# Editing a nanobody against YmgB/AriR

The target was the biofilm development protein YmgB/AriR: MQQNTIELDFQTYLQSTGDQYAQEKEVIGIIVKSLIAERGRVTNKAIIMSLIAELESATDIEQLDVLRNCLEIVVGHTPNEDD

The starting nanobody, numbered sequentially along its chain, was: QVQLQESGGGLVQAGGSLRLSCAASGRTSGINLPGWFRQAPGKEREFVAAIIPSNNRTNYADSVKGRFTISRDNAKNTVYLQMNSLKPEDTAVYYCAALVRLSSGGYKIYWGQGTQVTVSS

This is the structural model for those sequences.
């Protein structure tokens, strides 16, 4: 079965990491689903702003580490130029 | 305890350029992800640009790609935003922000006071 799918670079990177970043994948997935439900679309800017809002409200050290990793993944592995 | 101080804002004509600076002081060794945000009157704050210190990878909001460039001077603990081809819709207060690893563990976002950028047509 062959299907052409448009993927964001950070999603491709996350798929390549196997079991690594399981919590980060879950957090990003929840944010993406929420943005689609609220706005009908998702952008990297919107994901970043959602992560910032969560990071400002979170107090658990482990959760804060996860949110920081999420930000680094999205910032560092998103397409760089107009496609 | 990190303090961020923006500078370089001002009034500029459409098509013009400005360079914003963000100087960090205090416990700067924990700065992990410096970036720029902006807020226009009556609008939500939005992401503009960020840079990852370990590999200098950058990310930009779609609305500024190709016009804005984020960069760092590690020796000065300073992050820059070069803004070219400015448009009236770039008018906003620009905030520097940094994600900082705390000595007690965890992270916190520190914000500067903001600098006004006004682009007239």
């Amino acid at each position: 079965m062959q299907q052409n799918t448009i993927e964001l670079d950070f999603q491709t990177y996350l798929q390549s990491t196997g079991d690594q970043y399981a919590q980060e994948k879950e957090v990003i997935g929840i944010i993406v689903k929420s943005l689609i439900a609220e706005r009908g679309r998702v952008t990297n800017k919107a994901i970043i702003m959602s992560l910032i809002a969560e990071l400002e409200s979170a107090t658990d050290i482990e959760q804060l580490d996860v949110l920081r990793n999420c930000l680094e993944i999205v910032v560092g592995h998103t397409p760089n130029e107009d496609d | 305890q990190v303090q961020l101080q923006e500078s370089g804002g001002g009034l500029v004509q459409a098509g013009g350029s400005l360079r914003l600076s963000c100087a960090a002081s205090g416990r700067t060794s924990g700065i992990n992800l410096p970036g720029w945000f902006r807020q226009a009157p009556g609008k939500e704050r939005e992401f503009v640009a960020a840079i990852i210190p370990s590999n200098n990878r950058t990310n930009y909001a779609d609305s500024v790609k190709g016009r804005f460039t984020i960069s760092r001077d590690n020796a000065k603990n300073t992050v820059y935003l070069q803004m070219n081809s400015l448009k009236p819709e770039d008018t906003a207060v620009y905030y520097c922000a940094a994600l900082v690893r705390l000595s007690s563990g965890g992270y916190k976002i520190y914000w500067g006071q903001g600098t006004q950028v006004t682009v007239s047509s």

Every structure and binding outcome here was predicted by modeling, not measured.

## R to Q at position 57, S to H at position 104

The first mutant changed two binder loops. In CDR2, R57 had lain against target G76 and hydrogen-bonded to its backbone, while S104 in CDR3 had only grazed target I61.

The result was a large predicted loss. No reliable pose emerged, so neither edit could be singled out.

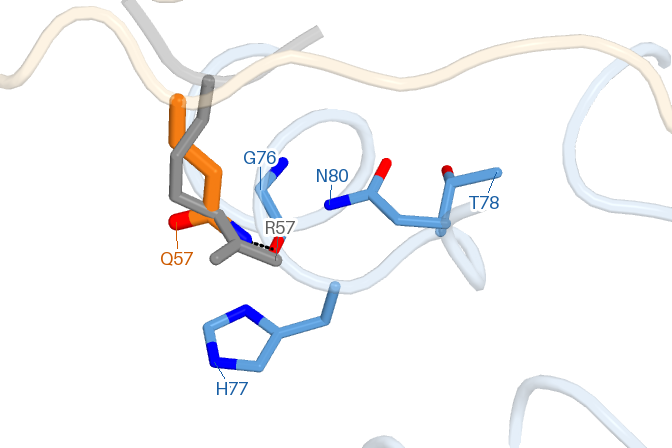
R to Q at position 57, with the old side chain gray, the new one orange, and target G76, H77, T78 and N80 blue. Throughout, dashed lines are the polar contacts of just the one model drawn; a bond that most other predictions lack is treated as absent in the text.

## A to F at position 50, G to I at position 105, G to M at position 106

Here three small residues grew. A50 in CDR2 had rested on target V75. In CDR3, both glycines had skimmed target I61, and G106 also L64 and D65.

This mutant ranked far lower than the parent sequence and could not be placed with confidence. Crowding or lost glycine flexibility may have been responsible.

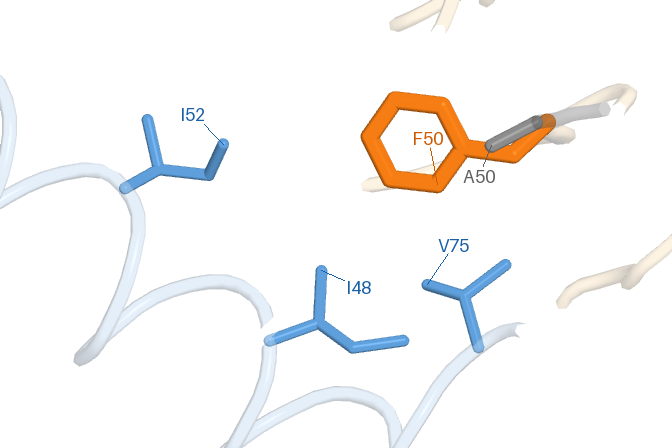
A to F at position 50, beside target I48, I52 and V75.

## N to F at position 59, S to W at position 104, G to F at position 106

Next came three aromatic rings. One replaced CDR2's N59, which had contacted target V75 and hydrogen-bonded to the backbone of V74 and V75. The others replaced marginal CDR3 contacts.

Together they were predicted to diminish binding sharply, and the pose became uncertain. Phenylalanine's inability to form those hydrogen bonds was one plausible cause.

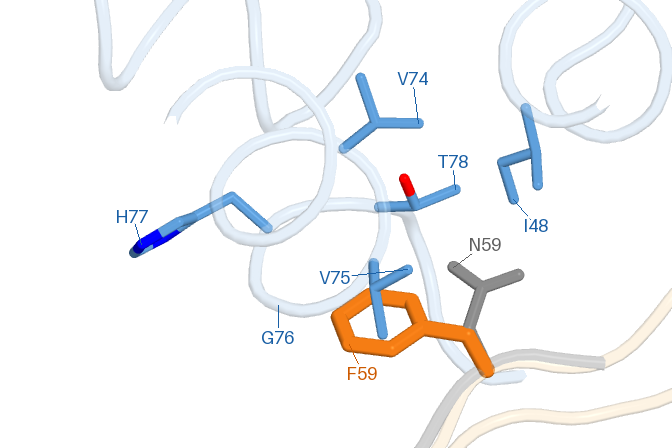
N to F at position 59, laid onto the earlier pose near target V74, V75 and T78.

## G to W at position 105, Y to V at position 107

Both edits fell in CDR3, where G105 had brushed target I61 and Y107 had leaned on target D65 and R68.

Predicted binding fell steeply, with no dependable pose to inspect. Valine may have been too short to replace the ring, though tryptophan could also have disturbed the loop.

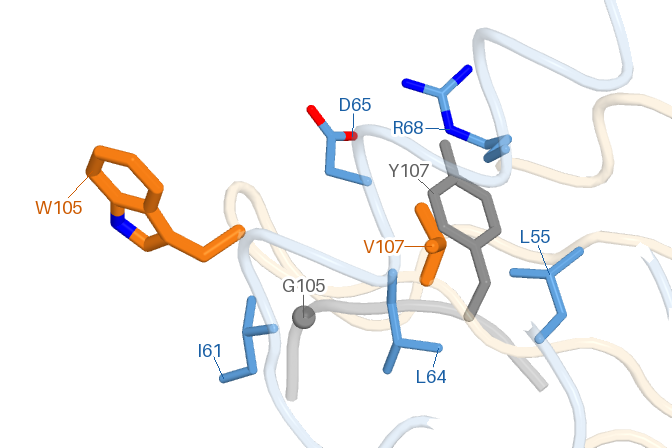
Y to V at position 107 and G to W at position 105, near target I61, D65 and R68.

## N to E at position 32, A to L at position 50, R to K at position 57

N32 in CDR1 had hydrogen-bonded to target R68. Over in CDR2, A50 had met target V75, and R57 had held the backbone of target G76.

The combination was predicted to boost binding and became the parent sequence. E32 now formed a salt bridge with R68, L50 sat on V75, and K57 touched G76 without the hydrogen bond. The new charge pair was an attractive explanation, but it was never tested alone.

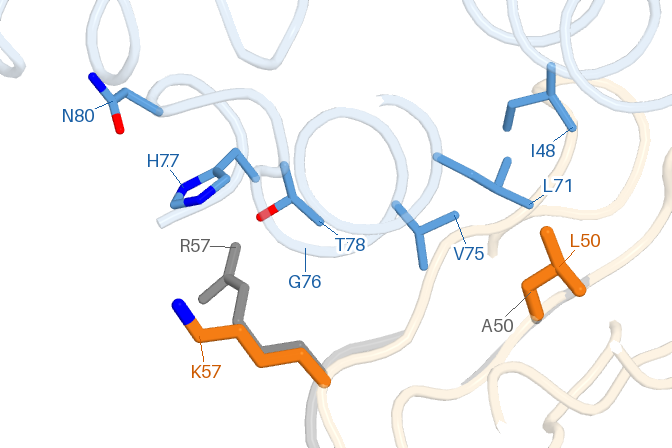
R to K at position 57 and A to L at position 50, around target V75 and G76.

## L to A at position 50

This mutant restored alanine where the binder's leucine had pressed against target V75.

Predicted binding was essentially unchanged, and L50 stayed. Alanine scarcely reached V75, while a salt bridge appeared between binder E44 and target R39. Leucine's extra bulk therefore seemed unlikely to explain the preceding gain.

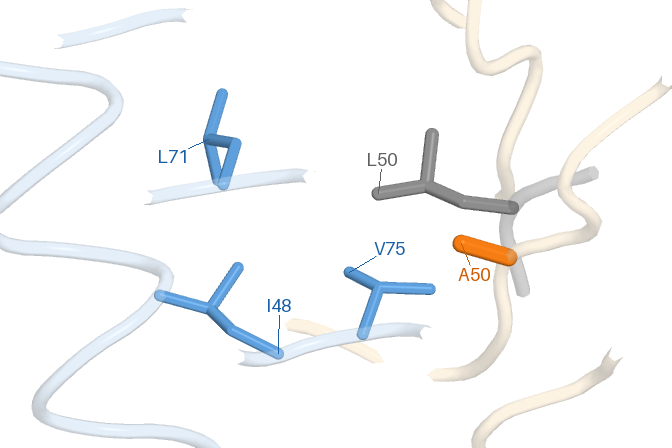
L to A at position 50, beside target I48, L71 and V75.

## I to V at position 109

This edit trimmed one carbon from CDR3's I109, which had nestled against target I52, L55 and E56.

The mutant ranked higher, and V109 was carried forward. Of those partners, valine kept only E56, so the contacts did not explain the gain. Perhaps a smaller side chain let its neighbors settle more comfortably.

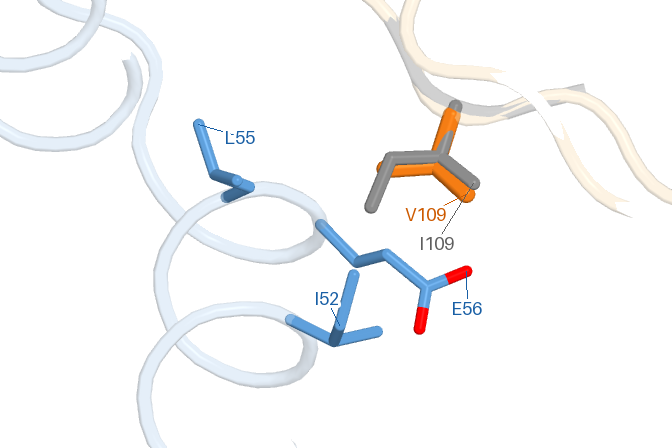
I to V at position 109, facing target I52, L55 and E56.

## L to W at position 99, G to W at position 106

Two tryptophans then entered CDR3. L99 had fitted against target L55 and R68, whereas G106 had hardly reached target I61 and L64.

The pair was expected to reduce affinity greatly. No convincing pose remained, possibly because one or both rings were too large for the space.

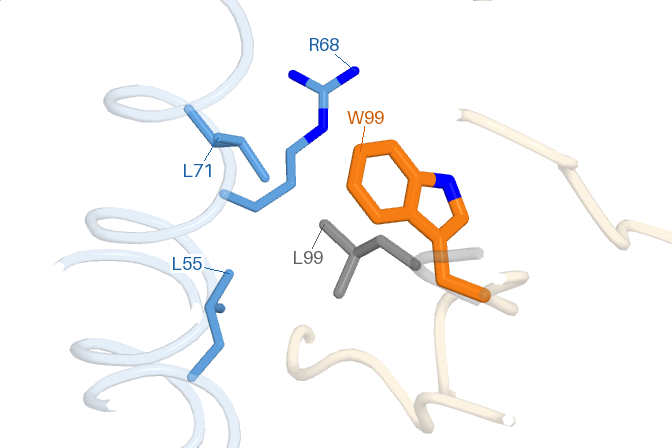
L to W at position 99, laid onto the earlier pose near target L55, R68 and L71.

## G to L at position 106, Y to R at position 107

Of these CDR3 neighbors, G106 had just skirted target I61 and L64, and Y107 had covered target L64, D65 and R68.

The mutant ranked about level with the parent sequence and was not kept. L106 now rested on I61 and L64, and binder E32 added packing against R68. R107 formed a salt bridge with D65 but also lay against the positively charged R68, so repulsion may have offset the new contacts.

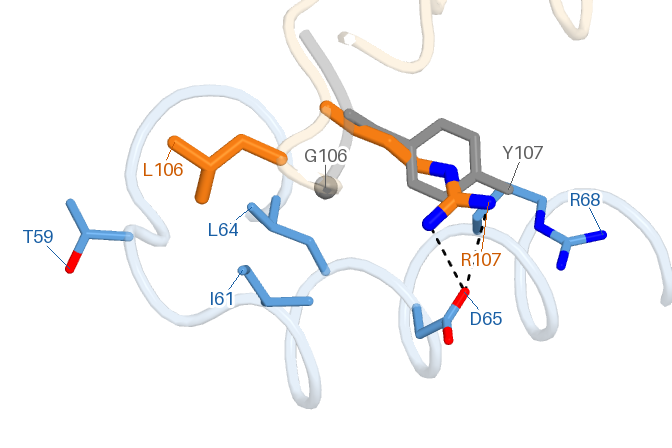
Y to R at position 107 and G to L at position 106, near target I61, L64, D65 and R68.

## I to V at position 52, R to K at position 101

Both swaps were conservative. The binder's I52, in CDR2, had contacted target E72 and V75, and R101 in CDR3 had formed a salt bridge with target D65.

A predicted loss followed. V52 kept its partners and added G76, and binder S54 gained a hydrogen bond to E72. K101, however, found no lasting partner, and binder L33, F47 and Y107 lost some packing. Lysine's shorter reach may have contributed.

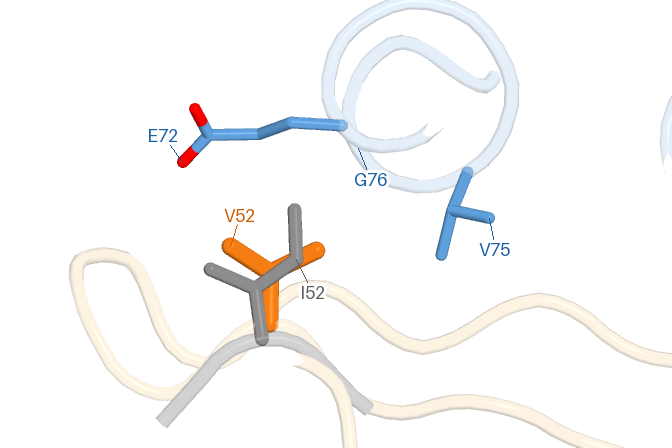
I to V at position 52, beside target E72, V75 and G76.

## L to I at position 99, G to S at position 105

Back in CDR3, L99 had leaned on target L55 and R68, while G105 had grazed target I61.

These edits were predicted to diminish binding considerably. I99 met target I52, L55 and L71 but left R68, S105 only brushed I61 and D65, and binder Y107 lost target L64. Moving the side-chain branch at 99 may have spoiled the fit, although serine's share was unknown.

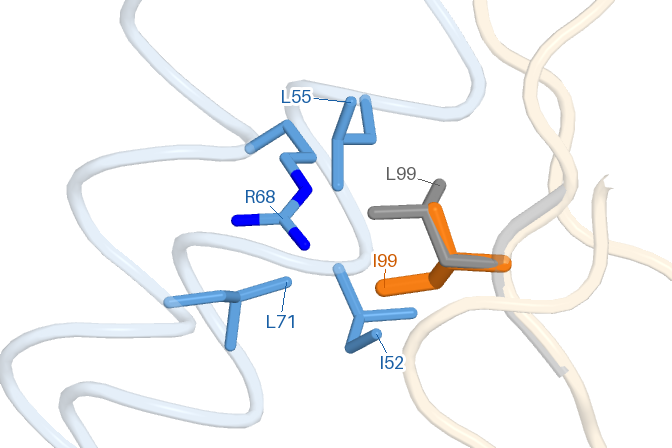
L to I at position 99, among target I52, L55, R68 and L71.

## K to H at position 57, L to A at position 99

In the current parent sequence, K57 had touched target G76 and hydrogen-bonded to its backbone. L99 had spanned target L55 and R68.

The mutant ranked far lower and lacked a trustworthy pose. Alanine may have left a hollow, but histidine's effect could not be separated out.

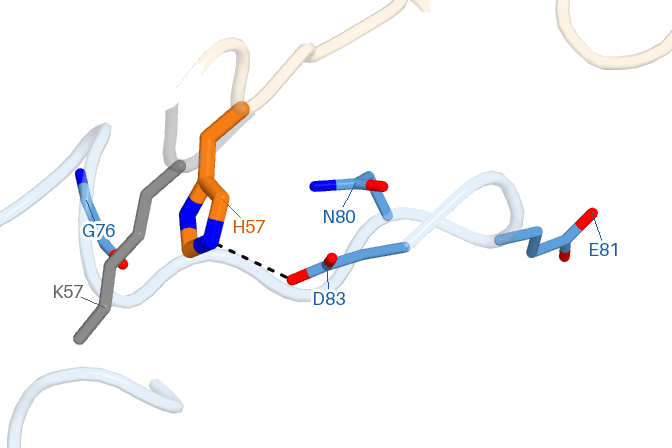
K to H at position 57, near target G76, N80, E81 and D83.

## N to L at position 59, Y to N at position 107

Binder N59 had hydrogen-bonded to the target backbone at V74 and V75 and rested against V75 and T78. Y107 had lain across target L64, D65 and R68.

The predicted loss was large. In a shifted pose, L59 retained only T78, N107 hydrogen-bonded to D65 and touched R68, and binder L33 lost target E72. Losing the backbone bonds, the ring or both probably let the binder slip.

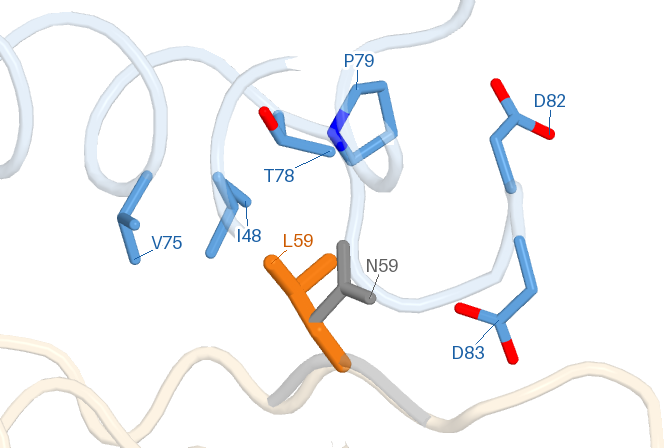
N to L at position 59, with the old binder laid onto the new pose near target V75 and T78.

## L to I at position 33, T to K at position 58

L33 in CDR1 had contacted target L71, E72 and V75, while T58 in CDR2 had scarcely met V75.

This pair was expected to enhance affinity, and both edits entered the parent sequence. I33 kept L71 and E72 but gave up V75, and K58 only skimmed target V75 and N80. The contacts offered no clear reason for the gain.

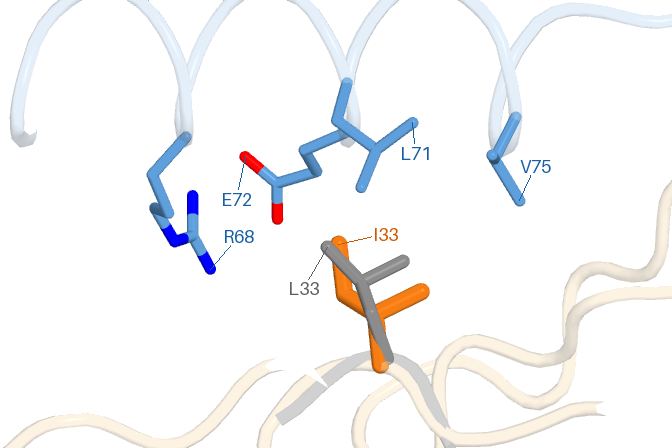
L to I at position 33, beside target R68, L71, E72 and V75.

## L to Y at position 99

This time binder L99, which had sat against target L55 and R68, changed alone.

Tyrosine brought a large predicted loss and no credible pose. Here the responsible edit was unambiguous, and it suggested that the site could not accommodate a larger ring with a polar tip.

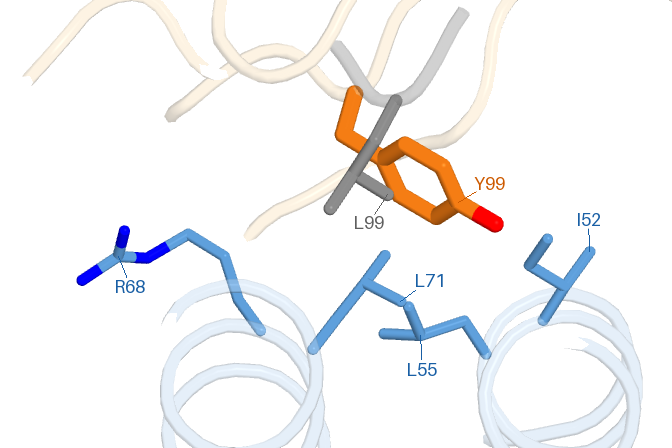
L to Y at position 99, among target I52, L55, R68 and L71.

## S to Y at position 104, Y to R at position 107, V to T at position 109

Along CDR3, S104 had brushed target I61, Y107 had covered target L64, D65 and R68, and V109 had met target E56.

The trio ranked far lower. Y104 made no stable contact, and T109 only grazed L55 and E56. R107 again paired with D65 beside the like-charged R68, which binder E32 again pressed against. Since R107 had appeared in a neutral mutant, suspicion fell on the other edits, though L106 might have compensated earlier.

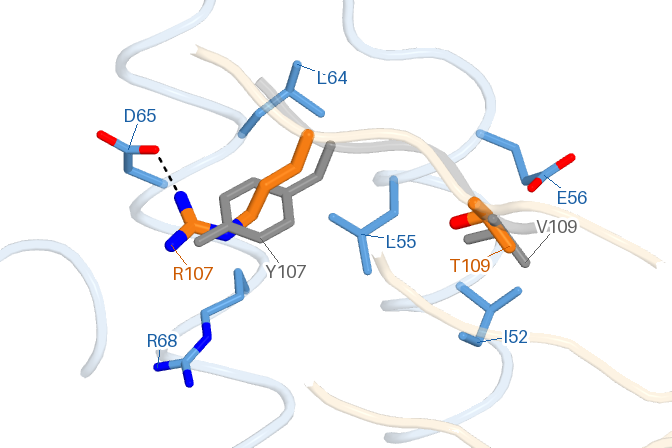
Y to R at position 107 and V to T at position 109, near target L55, E56, D65 and R68.

## E to N at position 32, K to R at position 57

Two starting residues returned, replacing E32, which had formed a salt bridge with target R68, and K57, which had touched target G76.

The reversal was expected to reduce affinity markedly and left the pose unresolved. That supported a role for the charge pair without excluding one for lysine.

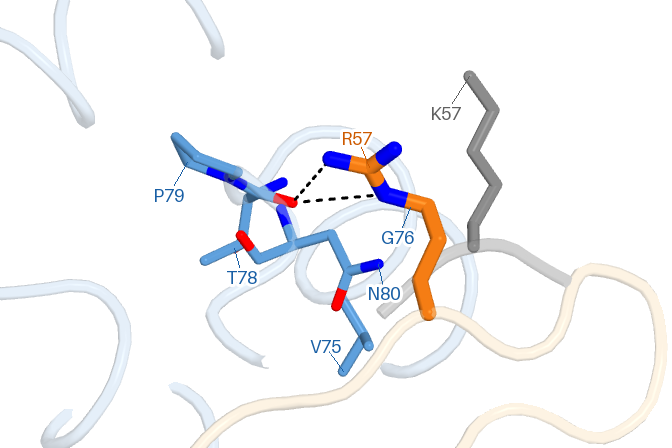
K to R at position 57, near target V75, G76, T78 and N80.

## N to H at position 56, L to D at position 99, Y to K at position 107

N56 in CDR2 had hardly reached target D83. L99 and Y107 had both contacted target R68, the former also L55, the latter L64 and D65.

Predicted binding dropped sharply, and no firm pose was found. Putting an acid beside target L55 may have been costly, as may exchanging the ring for a positive charge near R68.

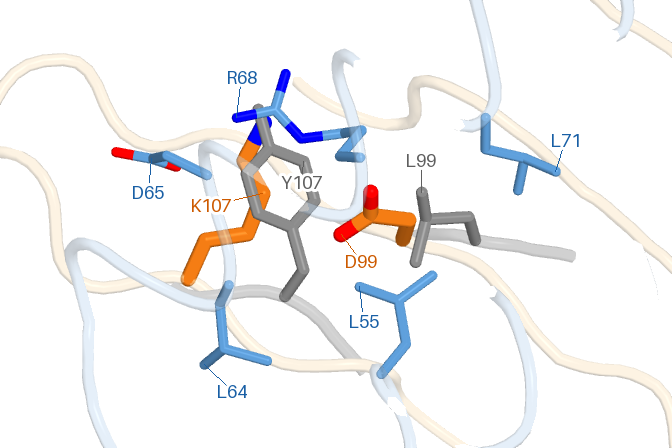
Y to K at position 107 and L to D at position 99, near target L55, D65 and R68.

## N to D at position 56, L to I at position 99, G to R at position 105

Binder N56 and G105 had made glancing contacts with target D83 and I61, respectively, while L99 had rested on target L55 and R68.

The mutant ranked lower. D56 had no steady partner, R105 lay against I61, and binder W111 gained target I52. I99 traded leucine's partners for target L71. Both mutants carrying I99 lost its R68 contact, suggesting that shape mattered as well as hydrophobicity.

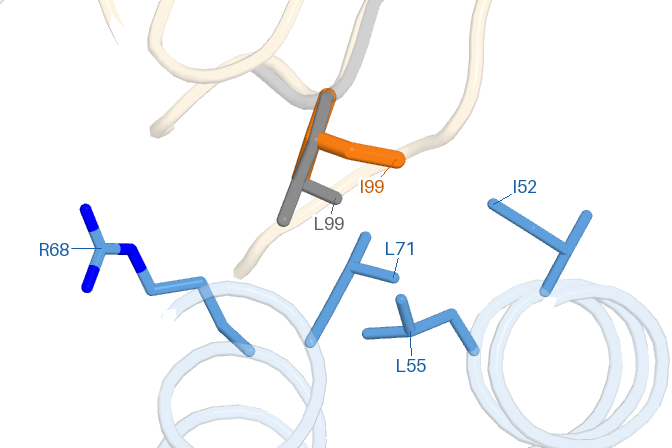
L to I at position 99, beside target I52, L55, R68 and L71.

## The final design and what the predictions favored

The best design overall was: QVQLQESGGGLVQAGGSLRLSCAASGRTSGIEIPGWFRQAPGKEREFVALIIPSNNKKNYADSVKGRFTISRDNAKNTVYLQMNSLKPEDTAVYYCAALVRLSSGGYKVYWGQGTQVTVSS

It carried N to E at position 32, L to I at position 33, A to L at position 50, R to K at position 57, T to K at position 58 and I to V at position 109. It ranked far higher than the start, with a confidently modeled interface.

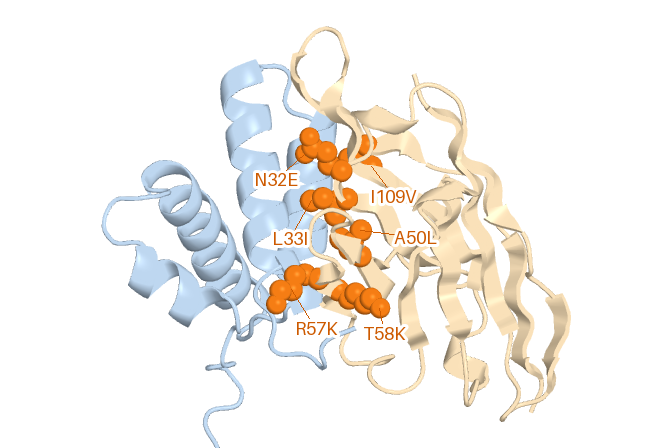
The final complex, with the target pale blue, the binder pale orange and side chains that differed from the start as orange spheres.

The predictions favored a binder that surrounded target R68 with an acid at 32, leucine at 99 and tyrosine at 107. Along target L71 to G76, they favored aliphatic residues at binder positions 33 and 52, lysine at 57, and asparagine at 59 for backbone hydrogen bonds. Position 50 accepted alanine or leucine, and valine outranked isoleucine at 109.

The unedited framework also carried part of the interface. F37 and F47 covered the hydrophobic patch of target I48, M49 and I52, E46 paired with target K45, and W111 hydrogen-bonded to target E56.

The predictions argued against replacing binder L99 and, on evidence from combined edits only, against losing N59 or R101. No mutant with extra bulk at 104 to 106 ranked higher. Overall, they favored matched charges and snug, moderately sized side chains over added large rings.